# Comparing minibinder variants against YybR

The target is the putative HTH-type transcriptional regulator YybR, from Lactobacillales.

Target sequence: MVRKIYDCANGCPVETTLQVISGKWKCVILFHLLNNKICRFGELEKLMPGCSRRMLALQLKELELDKIIHKDIYSIMPPITEYTLTELGRTLEPVVVEMNRWGNKYNQILFKNGNELPVDK

Starting binder sequence: DKKLMRMIEKVAGKHLKMLKKKVSEKQYKKGVKVVKKMLKVALEPNFDELSGHMILEFLDEDPDPESDAVLFMLLDVSEIIQLIKKQYKASQ

This is the structural model for those sequences.
Amino acid sequence: MVRKIYDCANGCPVETTLQVISGKWKCVILFHLLNNKICRFGELEKLMPGCSRRMLALQLKELELDKIIHKDIYSIMPPITEYTLTELGRTLEPVVVEMNRWGNKYNQILFKNGNELPVDK
Amino acid sequence: DKKLMRMIEKVAGKHLKMLKKKVSEKQYKKGVKVVKKMLKVALEPNFDELSGHMILEFLDEDPDPESDAVLFMLLDVSEIIQLIKKQYKASQ
């Protein structure tokens, strides 16, 4: 992955943010790590049943390479790996919290419009 | 360090033997290719970063059910190399 600088002369800083947090599941992973402090891979799988194992592994690896999360490896047989936010990753907390707040407000609009809850996820 | 490298090669070889039983020859050869690249840089201080990029490059290929077995083997090998290095340093 190659990360670029986007500023007012060369784009928008929102593009810089999106390079790091884009993907269906990255901010959901960050939300769970903010709430639980530490998660194992299997715990994230249970919290995110709509995310395939392949996609979860991809999203976690990208966050790790961007230095947003830290992976601690304790055992190989059986594998024991724990994920935490880095100091840099914790600076995304206001962004993730506001995404959650906006989503909750938008859910109210969806309920008023008769949209349904997910049936099975 | 030759002792450390022999430990790493032994465990990587074990993982490759297990993979050979699970996937086609084509997918096995893909796994071998990436593991060999990992072994060339296994002792580098930034191995975690280098192996991570190798895994992401593998993932950019078209999805294939058998490629998931290779993916998770590559993740395991990267993690075990990191753990072996950590434990070896702690024993020094």

Every structure and binding outcome described here comes from computational prediction rather than measurement.

## G52Q

What happens when glutamine replaces G52 in helix 3 of the starting binder, the first baseline?

Prediction: G52Q ranks lower and is dropped. The glycine only grazes target K61 and L65. The variant cannot be placed reliably on the target, so its contacts are unknown, but there may be too little room here for a long side chain.

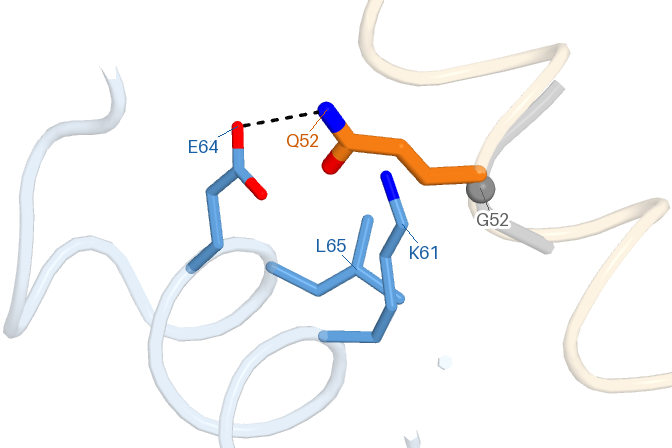
G52Q near target K61, E64 and L65, with the old residue gray, the new one orange and the target's residues blue. Throughout, dashed lines are the polar contacts of just the one model drawn; the text counts only contacts that most of the models share.

## L56Q

Can glutamine stand in for L56, one turn along the same binder helix?

Prediction: L56Q is computed to be unfavorable, so leucine stays. It lies against target K61, E62 and L65, whereas the glutamine variant has no dependable bound arrangement. A polar amide probably suits this patch less well because target L65 and the stems of its charged neighbors offer a hydrocarbon surface.

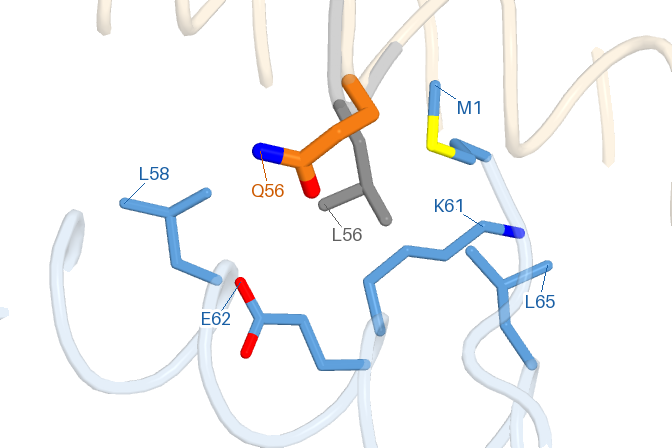
L56Q with target M1, L58, K61, E62 and L65.

## I80S

How does the binder fare with a small, polar serine replacing I80 in helix 4?

Prediction: I80S ranks far higher and becomes the baseline. Isoleucine simply rests against target I76, while serine keeps that contact and hydrogen bonds to its backbone. New packing also appears between binder E79 and target P79, binder L83 and target Y74, and binder I84 and target I76. The smaller side chain seems to let the helix settle closer.

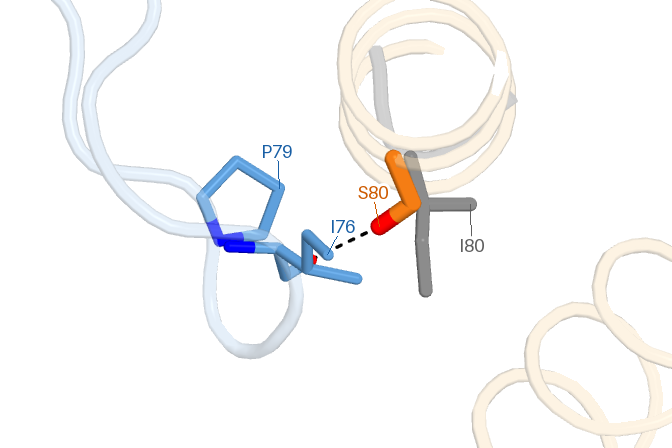
I80S beside target I76 and P79.

## H53L+S80H

What follows from putting leucine at binder position 53, in helix 3, and histidine at position 80?

Prediction: H53L+S80H is much less likely to bind, by the model, and is set aside. Leucine contacts target M1 and L65 but cannot make the hydrogen bond from binder H53 to the M1 backbone. Binder H80 still touches target I76, without serine's bond to its backbone. Packing also disappears between binder K14 and H15 and target M77, and between binder L59 and target R54. Either mutation could be responsible.

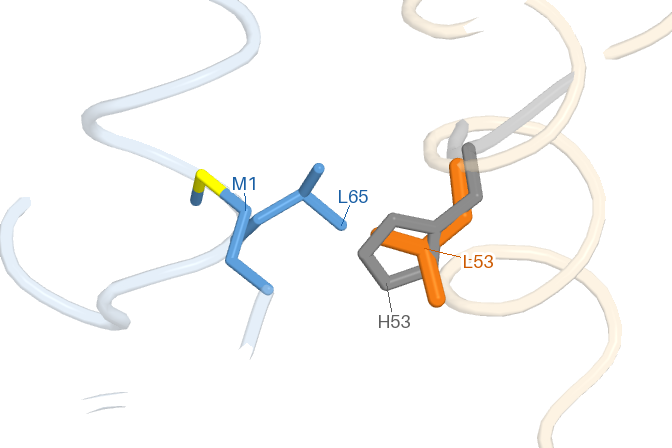
H53L next to target M1 and L65.

## H53R

Does arginine at binder position 53 make a difference on its own?

Prediction: H53R ranks about level with the baseline, which is retained. Histidine packs against target M1 and bonds to its backbone, while arginine only brushes target M1 and L65. That hydrogen bond therefore looks dispensable, casting some suspicion on S80H in the previous pair.

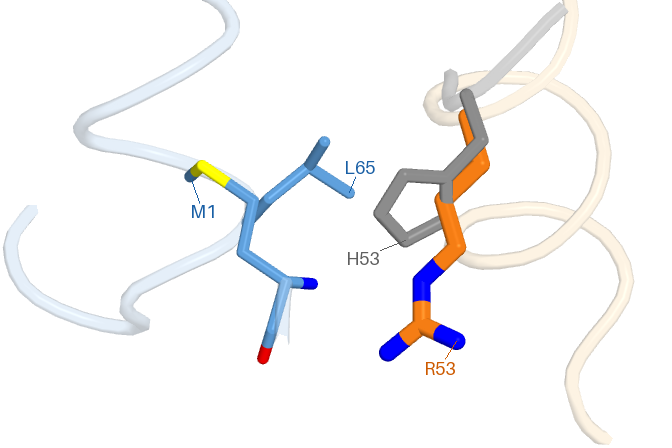
H53R next to target M1 and L65.

## D62N

What is the effect of exchanging aspartate for neutral asparagine at position 62, in a binder loop?

Prediction: The D62N variant is expected to be a stronger binder and is carried forward. Aspartate has no consistent target contact, but asparagine's backbone hydrogen bonds to target R54. The backbone of binder L59 also bonds to that arginine as binder S67 lets go, and binder E49 gains a salt bridge to target K67. Since the new hydrogen bonds use the main chain, the benefit may come from altered loop shape.

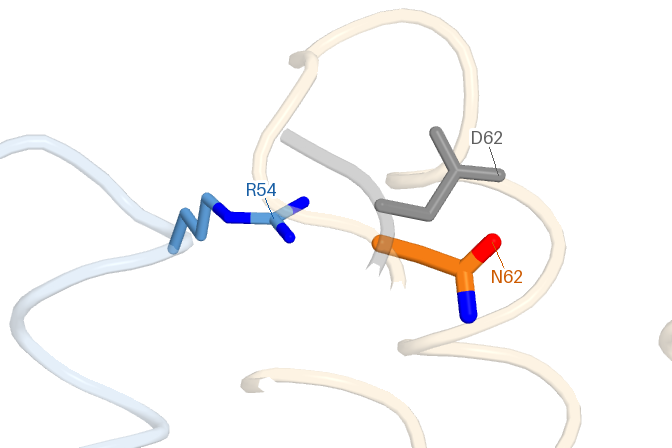
D62N with target R54.

## K14Q

How does glutamine compare with lysine at position 14 in binder helix 1?

Prediction: K14Q is computed to be roughly neutral and is not adopted. Lysine leans on target M77, which glutamine hardly reaches. This particular contact appears to contribute little.

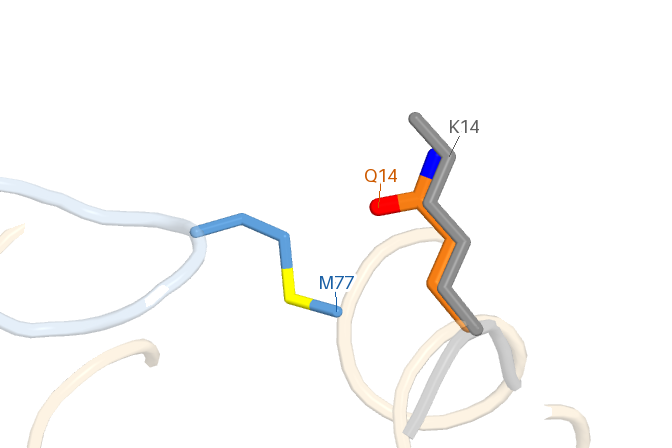
K14Q alongside target M77.

## F72H+L75I

What happens when binder helix 4 takes histidine at position 72 and isoleucine at position 75?

Prediction: F72H+L75I ranks far lower, and the baseline stands. Phenylalanine packs against target F41, R53 and A57, but histidine retains only R53. At binder position 75, leucine skims target A57 and K61, and isoleucine just A57. Losing the hydrophobic ring is a plausible cause, although the mutations are not tested separately.

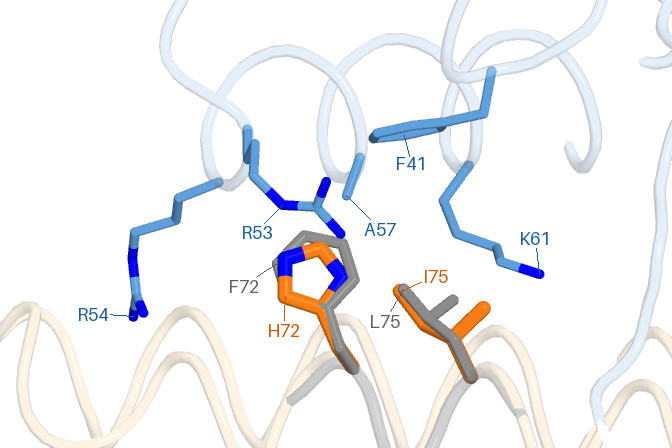
F72H+L75I among target F41, R53, R54, A57 and K61.

## F72D+E79Y

Where does a variant with aspartate at 72 and tyrosine at 79, both in binder helix 4, rank?

Prediction: F72D+E79Y ranks far below the baseline and is discarded. Aspartate forms a salt bridge with target R53 but gives up target F41 and A57. Tyrosine preserves glutamate's packing against target K71, I73, P79 and T81, trading the K71 salt bridge for a hydrogen bond to target Y83.

Elsewhere, binder D48 and Q82 engage target K71, with D48 also nearing the like charge of target E64. Binder E49 loses its bridge to target K67, and binder L59 its backbone bond to target R54. The new polar contacts apparently cannot offset the losses, though neither mutation can be blamed alone.

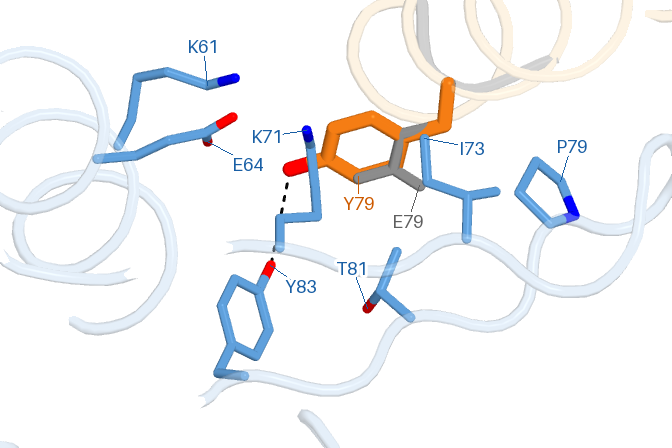
E79Y with target K61, E64, K71, I73, P79, T81 and Y83.

## M18L+Q87K

What comes of pairing leucine at 18 in binder helix 1 with lysine at 87 in helix 4?

Prediction: M18L+Q87K is about as likely to bind as the baseline, by the model, and is not kept. Leucine meets target M77 as methionine does, and lysine, like glutamine, only grazes target I76. Binder L59 loses its backbone bond to target R54 with no evident net cost.

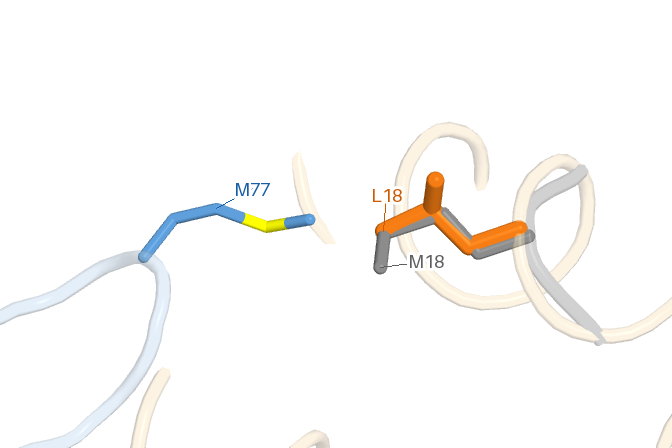
M18L beside target M77.

## D48A

Does trimming D48 in binder helix 3 to alanine matter?

Prediction: D48A leaves the ranking essentially unchanged, so aspartate remains. Neither residue contacts the target consistently, which may be why removing the charge has little effect.

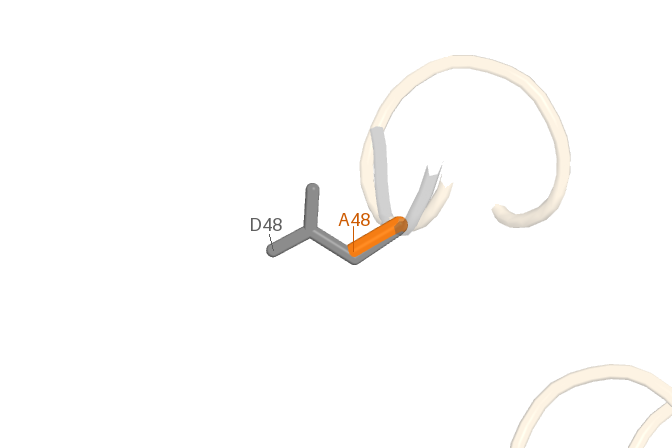
D48A, with no target residue close enough to be drawn.

## S80M

How does a flexible, hydrophobic methionine fare at binder position 80?

Prediction: With S80M, the design is expected to be a much weaker binder, and serine stays. Methionine touches target I76 but loses the hydrogen bond to its backbone. Binder V11, E79 and L83 also lose their packing against target I76, P79 and Y74, respectively. Together with the isoleucine and histidine results, this suggests the site needs a small hydrogen-bonding side chain.

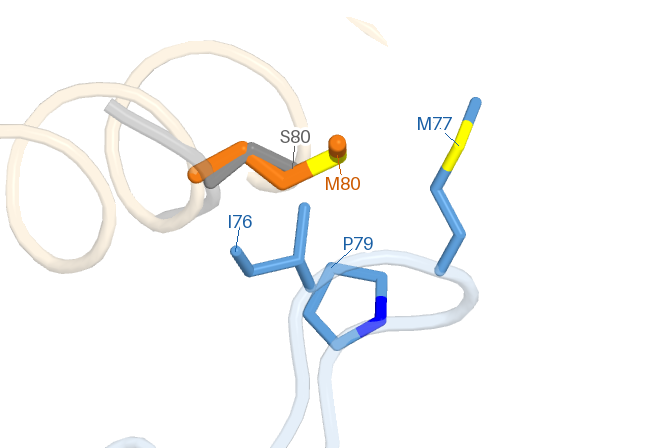
S80M near target I76, M77 and P79.

## E49Y

What if tyrosine takes the place of E49 in binder helix 3?

Prediction: E49Y ranks about the same, and the baseline holds. Glutamate's salt bridge to target K67 gives way to glancing contacts with target M1 and L65, while binder H53 gains packing against that leucine. The bridge may be of little value, or the new packing may compensate.

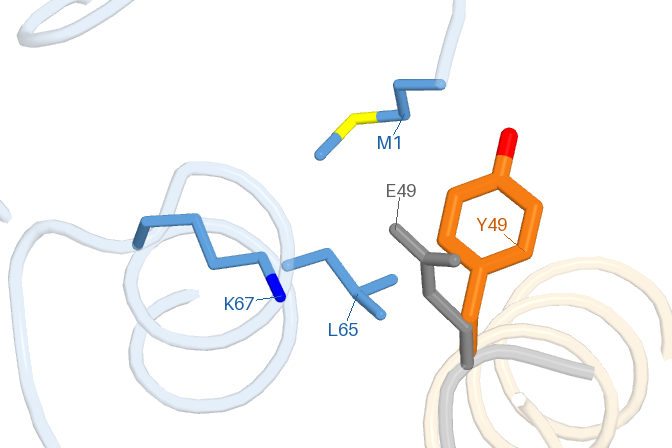
E49Y with target M1, L65 and K67.

## L59A+E79D

What is the result of shortening both L59 in binder helix 3 and E79 in helix 4?

Prediction: L59A+E79D is computed to be favorable and becomes the baseline. Alanine gives up leucine's packing against target R54 but keeps the backbone bond to it and the contact with target L58. Aspartate retains the salt bridge to target K71 and packing against target K71, I73 and P79, losing T81. Binder L71 now reaches target L58. Shorter side chains may allow a closer fit, but the credit belongs to the pair.

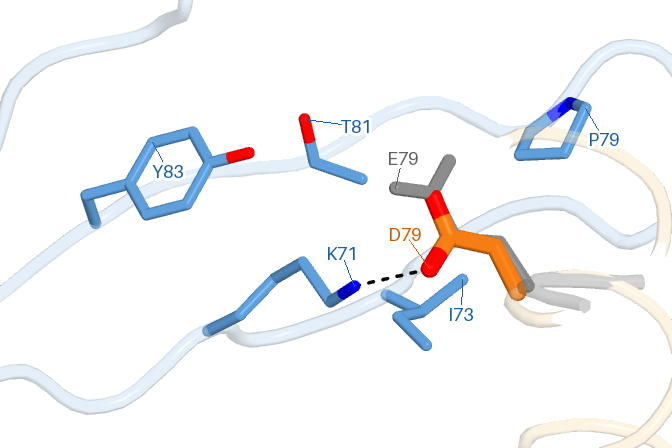
E79D among target K71, I73, P79, T81 and Y83.

## F72I

Can another hydrophobic residue, isoleucine, substitute for binder F72?

Prediction: By the model, the F72I variant is less likely to bind, so phenylalanine is retained. In this baseline the ring spans target R53, R54 and A57, while isoleucine reaches only R53. Binder D76 and D79 lose packing against target P79, and D79 against target K71 too. Hydrophobicity alone seems insufficient without the broad ring.

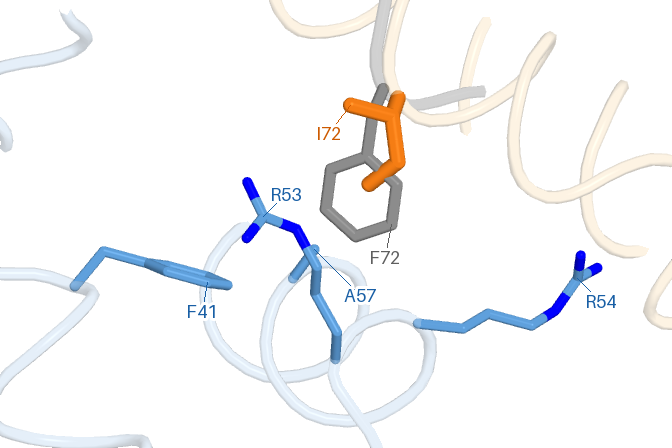
F72I with target F41, R53, R54 and A57.

## L71Y

How does the binder respond to tyrosine in place of L71 in helix 4?

Prediction: L71Y ranks lower and is dropped. Leucine sits against target R54 and L58, whereas tyrosine packs against target R54 and A57 and hydrogen bonds to the L58 backbone. Binder D64 gains a backbone bond to target R54, but binder A59 loses contact with target L58. Snug packing around that leucine may be worth more than the added bonds.

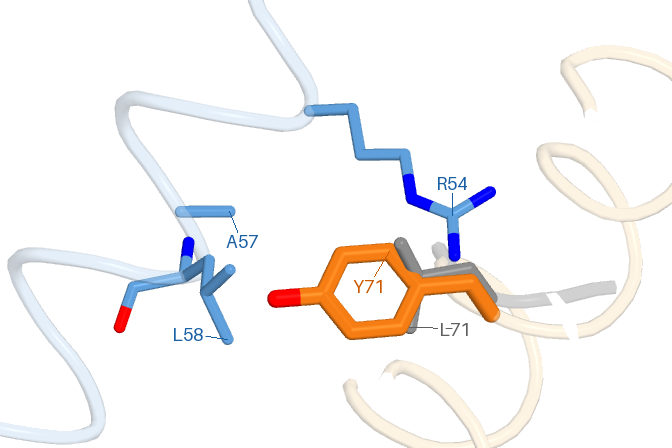
L71Y beside target R54, A57 and L58.

## H15Y+Q82Y

What do tyrosines at position 15 in binder helix 1 and position 82 in helix 4 do?

Prediction: H15Y+Q82Y is computed to make little difference and is not carried forward. Binder Y15 keeps histidine's contact with target M77 and adds a hydrogen bond to the backbone of target I76, while binder M18 loses touch with M77. Binder Y82 rests on target I73 as glutamine does. The gain and loss may cancel.

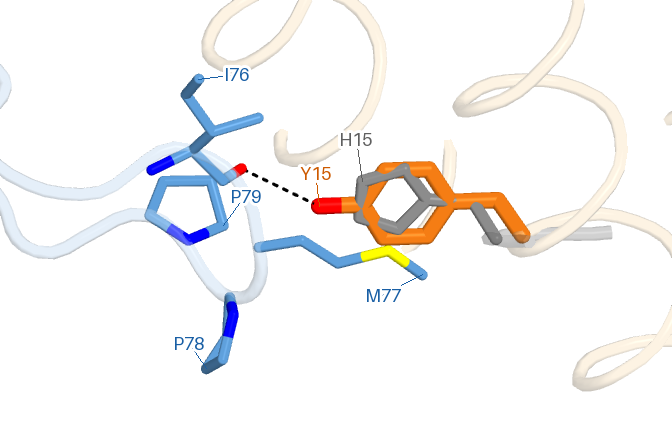
H15Y near target I76, M77, P78 and P79.

## L56W+D68E

What is the effect of enlarging L56 in binder helix 3 and lengthening D68 in helix 4?

Prediction: L56W+D68E is computed to be strongly unfavorable, leaving the baseline in place. Leucine contacts target M1, K61, E62 and L65, but tryptophan engages only E62, through packing and a hydrogen bond. Glutamate hardly touches target R54, losing aspartate's salt bridge despite having the same charge. Binder H15 and M18 also part from target M77, and binder E49 from target K67. A poor fit at either site could explain the result.

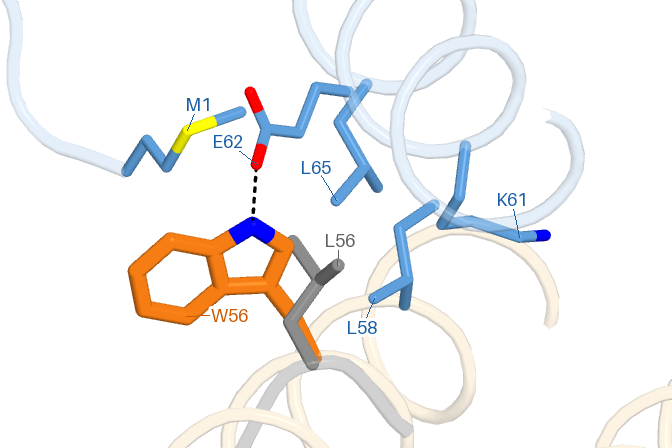
L56W with target M1, L58, K61, E62 and L65.

## The resulting design

The best design overall carries L59A+D62N+E79D+S80 in place of the starting I80, written in full as L59A+D62N+E79D+I80S. It ranks far higher than the starting binder, and its interface is predicted with confidence.

Final binder sequence: DKKLMRMIEKVAGKHLKMLKKKVSEKQYKKGVKVVKKMLKVALEPNFDELSGHMILEFADENPDPESDAVLFMLLDVSDSIQLIKKQYKASQ

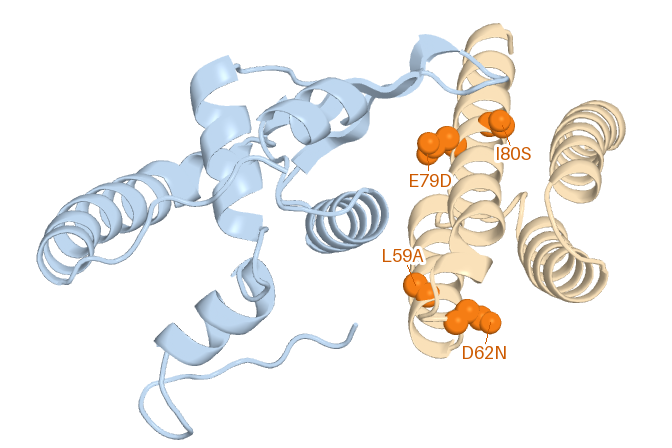
The whole final complex, with the target pale blue, the binder pale orange and side chains that differ from the start as orange spheres.

## What YybR wants from a binder

The predictions favor a small hydrogen-bonding residue, serine, at binder position 80, facing the backbone of target I76. They also favor phenylalanine at binder position 72 against target R53, R54 and A57, leucine at 71 against target R54 and L58, and leucine at 56 against target M1, K61, E62 and L65.

Asparagine is preferred at binder position 62, where the main chain bonds to target R54. Binder A59 and D79 are favored as a pair, preserving the salt bridge to target K71. The substitutions tried at binder positions 14, 15, 18, 48, 49, 82 and 87 appear tolerated, as does H53R.

The predictions argue against bulky residues at binder position 80, glutamine at 52 or 56, tyrosine at 71, the L56W+D68E pair and each tested replacement of F72. They generally disfavor adding a polar contact at the expense of this packing.